The target is UPF0178 protein Exig_1155, from Bacillota.

Target sequence: MKIWIDADGCPVVDLTIRLSRGYEVFLVCDTAHQFNRAGATTITIGQGHDAVDFAIVNRMAPGDIVVTQDYGLAALALARKGQAIDQNGRVFTNENIDFLLHTRHVGQEIRRAGGRTKGPKKRTRQEDASFEQSFSRLLTEKTD

Starting minibinder sequence: DYERELERLAAEFGLSKDNPRQRRYYDGLFGFGRRFYRIIDRLEEDLRRNGRGDDPAARRAIEEMKREFLKRLRRRLRLAREYLRR

Every structure and outcome here is computed, with effects inferred by comparing predicted interfaces, and none is measured.

## Variant 1

What does I39->V do in the binder's second helix?

Result: It underperforms the starting design in silico by a wide margin. I39 rests against target D53, F54 and V57, whereas the valine variant cannot be placed on the target with confidence. Valine is just one carbon smaller, which suggests that this patch needs a close fit. The starting design remains the running best.

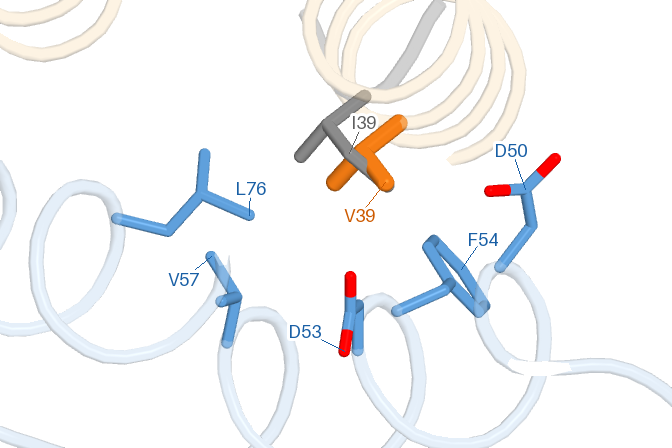
I39->V beside target D53, F54 and V57, with the old side chain gray, the new one orange and target residues blue. Only one of the repeated predictions is pictured each time, with dashes for its possible hydrogen bonds; only those that persist from model to model count as bonds in the text.

## Variant 2

How does L43->M, one turn further along helix 2, fare?

Result: The variant outperforms the running best in silico. Leucine lies against target V57 and N58, while methionine keeps N58 and trades V57 for F54. Its flexible, unbranched chain may settle more easily against the aromatic ring. M43 is carried forward.

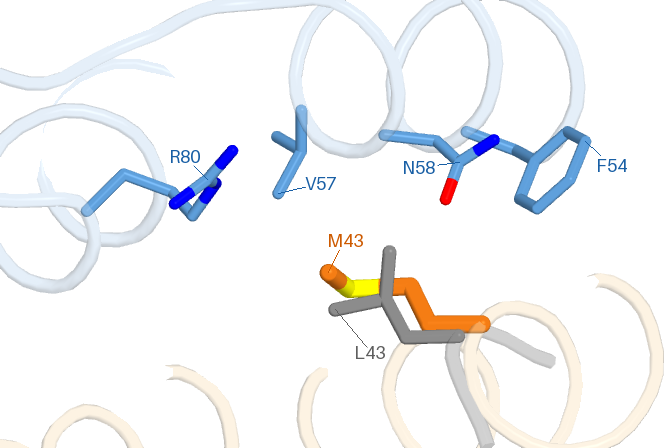
L43->M with target F54, V57 and N58.

## Variant 3

What happens with R35->L in helix 2?

Result: In silico, this variant underperforms heavily and is set aside. R35 forms salt bridges with target D53 and D70 and leans on G72. With leucine, no reliable binding arrangement emerges, probably because a purely nonpolar side chain offers those acidic groups no partner.

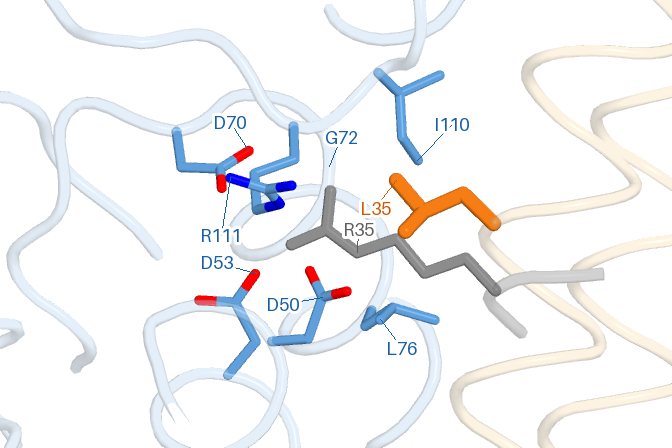
R35->L with target D53, D70 and G72.

## Variant 4

And what about R35->Y at the same position?

Result: It is about level with the running best in silico, so R35 stays. Tyrosine gives up both salt bridges but hydrogen-bonds to target D53 and the backbone of L73, and meets D50, D53, G72 and L76. Binder I39 also shifts from target V57 to L76, while binder M43 picks up V57. Taken with leucine, this suggests that the site needs a long hydrogen-bond donor, though not necessarily a charge.

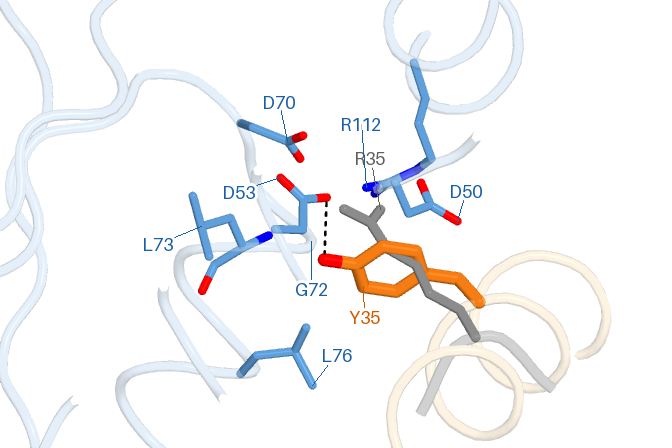
R35->Y with target D50, D53, G72, L73 and L76.

## Variant 5

Does L79->M, in the binder's third helix, make a difference?

Result: The two designs perform about equally in silico. Leucine contacts target D98 and H102, and methionine adds F99. The extra contact brings no evident gain, and L79 is retained.

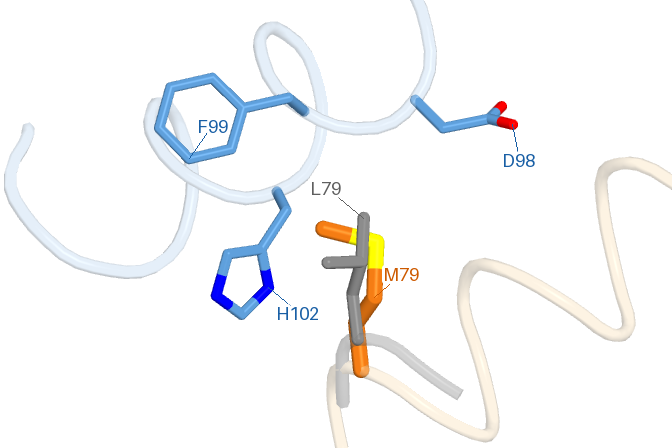
L79->M with target D98, F99 and H102.

## Variant 6

What is the effect of R42->I in helix 2?

Result: The substitution underperforms in silico and is dropped. Both side chains sit against target F54, so the contacts leave the loss unexplained. Arginine's long, charged chain may suit an aromatic ring near acidic residues better than a short, branched one does.

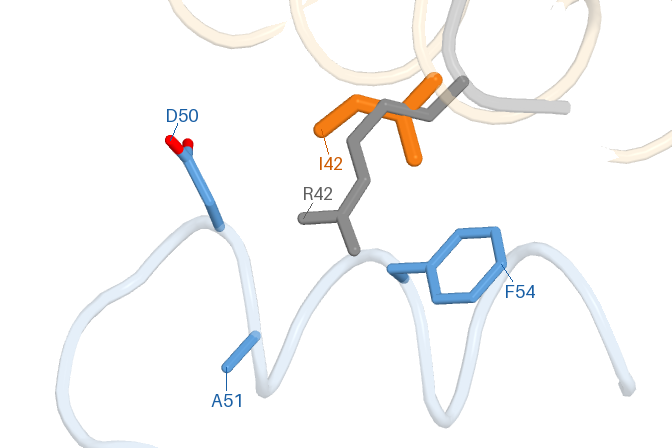
R42->I with target D50 and F54.

## Variant 7

How does the binder respond to M65->A in helix 3?

Result: It underperforms sharply in silico, and M65 stays. Methionine presses against target A79 and R80, which alanine only grazes. Elsewhere, binder D46 loses its hydrogen bond to target N58, and binder R72 and L79 lose their packing against target D98 and H102, respectively. Methionine's bulk may therefore help seat both helices.

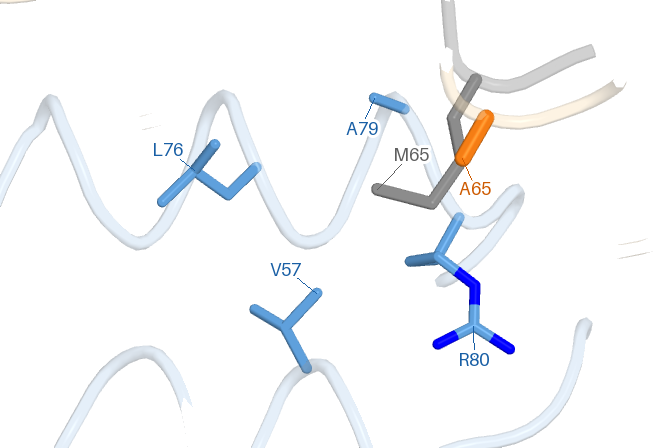
M65->A with target A79 and R80.

## Variant 8

What follows from Y25->F in helix 2?

Result: Performance in silico is essentially unchanged, and Y25 is kept. Tyrosine lies against target H102 and H105, while phenylalanine holds only H102. The hydroxyl seems dispensable as long as the ring remains.

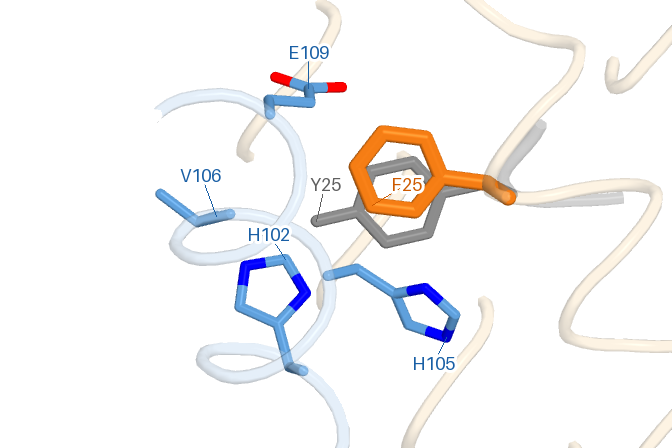
Y25->F with target H102 and H105.

## Variant 9

How does F36->W in helix 2 compare?

Result: Tryptophan outperforms phenylalanine in silico. F36 contacts only target L76, whereas W36 spans A75, L76 and A79. Binder F32 gives up target A75 and binder M65 gives up target A79, so the larger ring takes over some of its neighbours' contacts. One broad surface probably covers this nonpolar patch more snugly. W36 joins M43 in the running best.

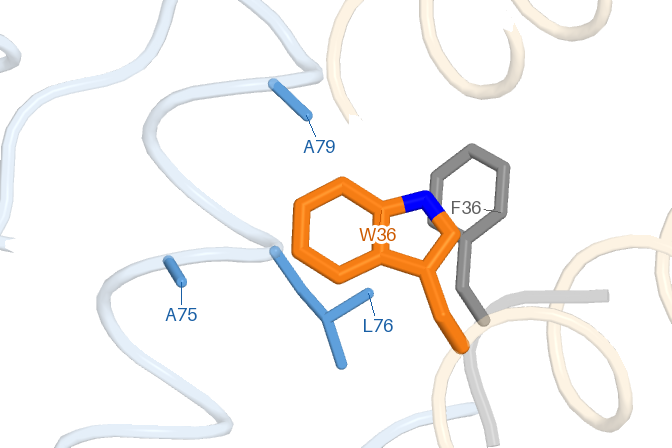
F36->W with target A75, L76 and A79.

## Variant 10

What does E64->W do in helix 3?

Result: The variant underperforms by a large margin in silico and is discarded. E64 only brushes target K81, yet with tryptophan the complex can no longer be modelled confidently. So light a contact does not explain the loss, although the ring may crowd the interface edge, or the negative charge may be useful near the lysine.

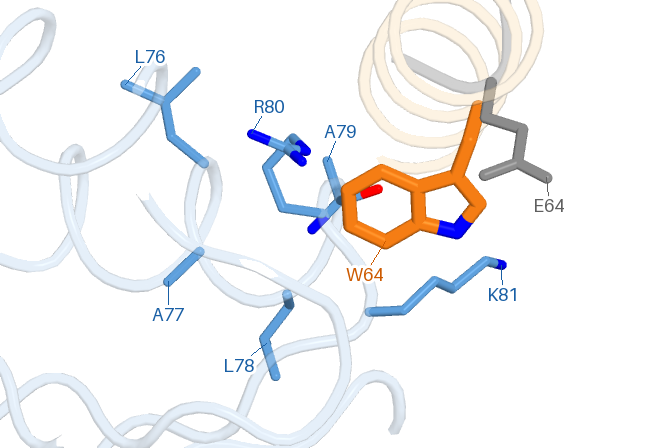
E64->W laid onto the earlier design's pose, with target R80 and K81.

## Variant 11

What comes of M65->G, next door in helix 3?

Result: Glycine underperforms severely in silico, so M65 is again retained. In the running best, methionine contacts target V57 and R80, and without it the binder finds no dependable position. Glycine can weaken a helix, but helix-friendly alanine also fares badly, making the missing side chain the likelier cause.

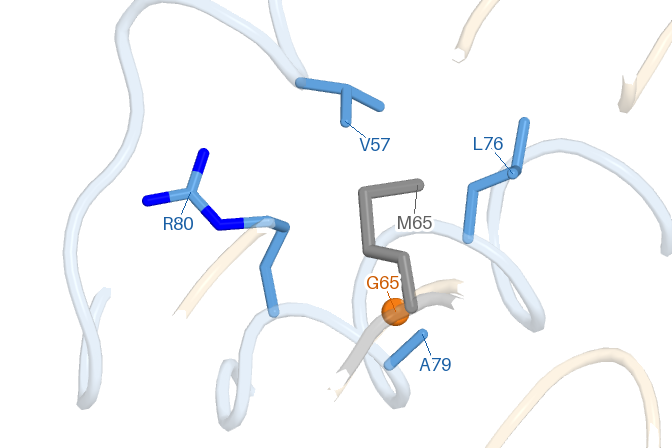
M65->G laid onto the earlier design's pose, with target V57 and R80.

## Variant 12

Does A80->I in helix 3 change anything?

Result: It roughly matches the running best in silico and is not adopted. Alanine and isoleucine both make only glancing contact with target H102, so the added bulk finds little to hold. Binder Y25 loses its hydrogen bond and packing with H102, at no clear net cost.

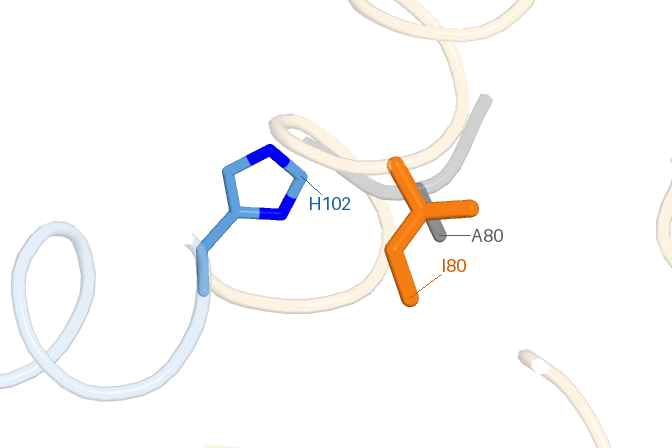
A80->I with target H102.

## Variant 13

How does G28->N in helix 2 turn out?

Result: In silico, it outperforms the running best. Glycine scarcely reaches target H105, while asparagine rests against it. A modest polar side chain plausibly fills a gap beside the histidine, though no hydrogen bond is predicted. N28 is carried forward with W36 and M43.

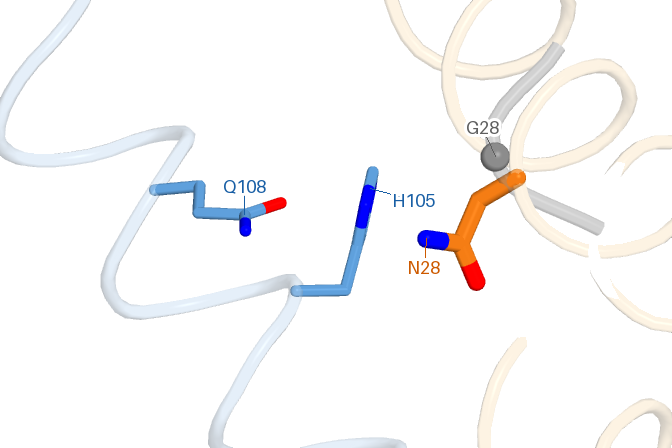
G28->N with target H105.

## Variant 14

What happens with R24->Q in helix 2?

Result: Glutamine underperforms in silico, and R24 stays. Arginine contacts target E109 and R112, forming a salt bridge with E109 despite the like charge of R112. Glutamine keeps only the packing against E109. The salt bridge and longer reach apparently outweigh any repulsion.

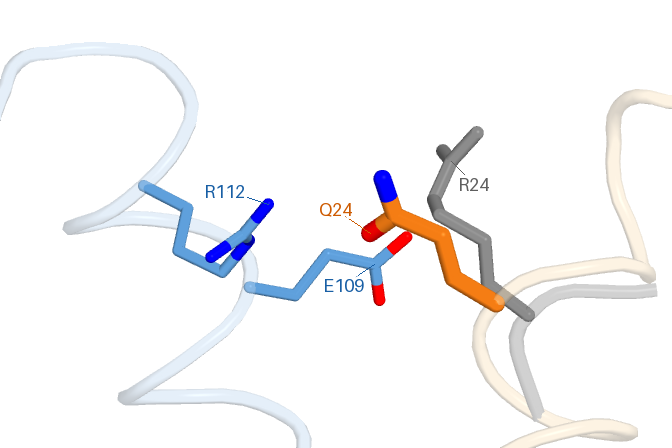
R24->Q with target E109 and R112.

## Variant 15

What is the effect of F32->W in helix 2?

Result: This variant underperforms in silico and is left behind. Either ring sits against target L101, so the contacts give no clear reason. Tryptophan gains no new partner here and may be too bulky a turn away from binder W36.

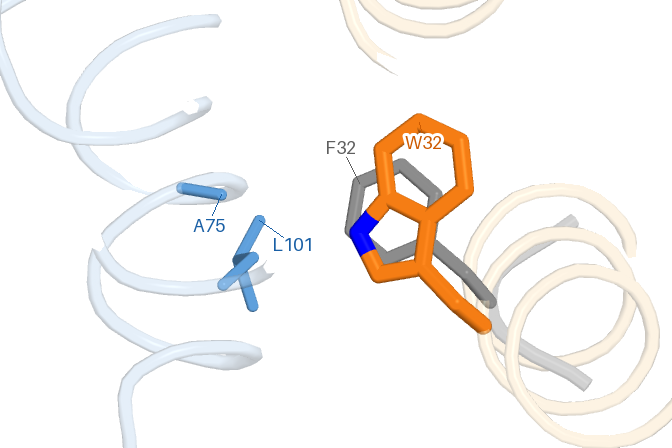
F32->W with target A75 and L101.

## Variant 16

How does Y83->A, near the end of helix 3, fare?

Result: It underperforms the running best in silico. Tyrosine covers target H102 and V106, while alanine merely skims H102. Binder R24 stops packing against target R112, and binder Y25 and R75 lose hydrogen bonds to target H102 and the N94 backbone, respectively. A new hydrogen bond from binder R42 to the backbone of target D50 does not compensate. The ring probably steadies this end of the interface, and Y83 is kept.

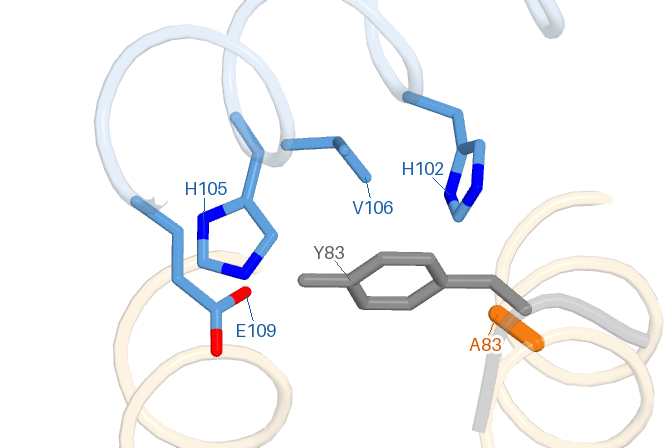
Y83->A with target H102 and V106.

## Variant 17

What does L79->Y do in helix 3?

Result: The variant is on a par with the running best in silico, so L79 remains. Both residues contact target D98, F99 and H102. Together with methionine, this points to a tolerant site that accepts several sizeable, largely nonpolar side chains.

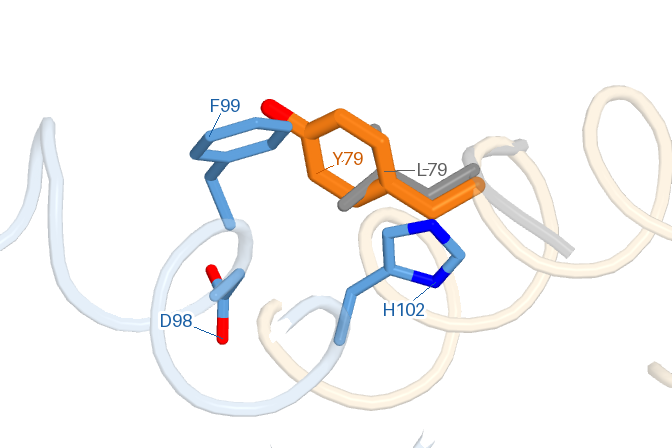
L79->Y with target D98, F99 and H102.

## Variant 18

How does the binder respond to I39->K in helix 2?

Result: Lysine underperforms greatly in silico and is not kept. The isoleucine's contacts with target D53, F54 and V57 give way to an uncertain placement of the binder. Although D53 is acidic, burying a charge against F54 and V57 is probably costly. With valine also faring poorly, both size and nonpolar character seem to matter.

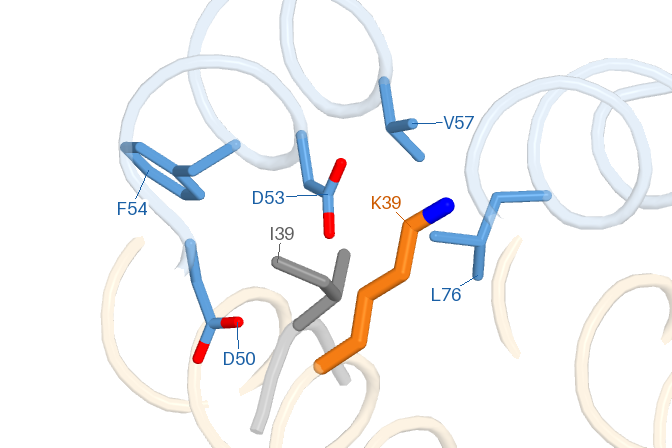
I39->K laid onto the earlier design's pose, with target D53, F54 and V57.

## Variant 19

What follows from Y25->D in helix 2?

Result: In silico, it underperforms by a wide margin, and Y25 stays. Tyrosine hydrogen-bonds to target H102 and lies against H102 and H105, whereas aspartate makes no consistent contact. Binder R24 also draws away from target R112, and binder L79 loses target F99. Since phenylalanine is tolerated, the likely causes are the missing ring and the new negative charge, more than the lost hydroxyl.

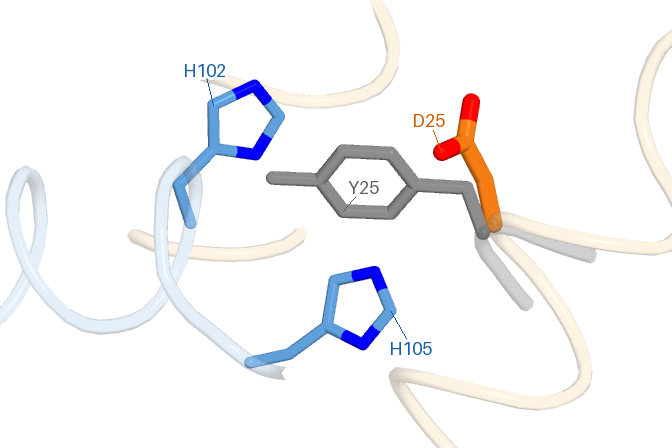
Y25->D with target H102 and H105.

## The overall best

The best design combines L43->M, F36->W and G28->N. It far outperforms the starting design in silico, and its interface is predicted with confidence.

Final sequence: DYERELERLAAEFGLSKDNPRQRRYYDNLFGFGRRWYRIIDRMEEDLRRNGRGDDPAARRAIEEMKREFLKRLRRRLRLAREYLRR

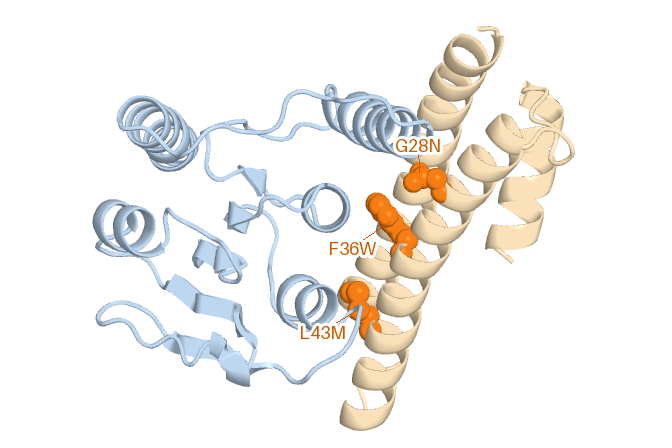
The whole final complex, with the target pale blue, the binder pale orange and the side chains that differ from the start as orange spheres.

## What does this target want from a binder?

The predictions favor well-fitted nonpolar side chains across target F54, V57, A75, L76 and A79 and their neighbours. On the binder, that means tryptophan at 36, isoleucine at 39 and methionine at 43 and 65. Shrinking 39 or 65, or putting lysine at 39, carries a large predicted cost.

Along the target helix bearing L101, H102, H105 and V106, they favor aromatic rings at binder 25 and 83, phenylalanine over tryptophan at 32, and asparagine over glycine at 28. Binder 79 accepts leucine, methionine or tyrosine, and extra bulk at 80 adds nothing evident.

The target's acidic residues call for polar partners. Binder 35 suits arginine or tyrosine against target D53, and binder 24 suits arginine against target E109. Arginine is also preferred at binder 42, against target F54. Binder R38 pairs with target D50, and binder R72 and R75 with target D98, though these are untested.

The predictions argue against leucine at binder 35, glutamine at 24, aspartate at 25, isoleucine at 42, alanine at 83 and tryptophan at 64, where even a lightly contacting position proves sensitive.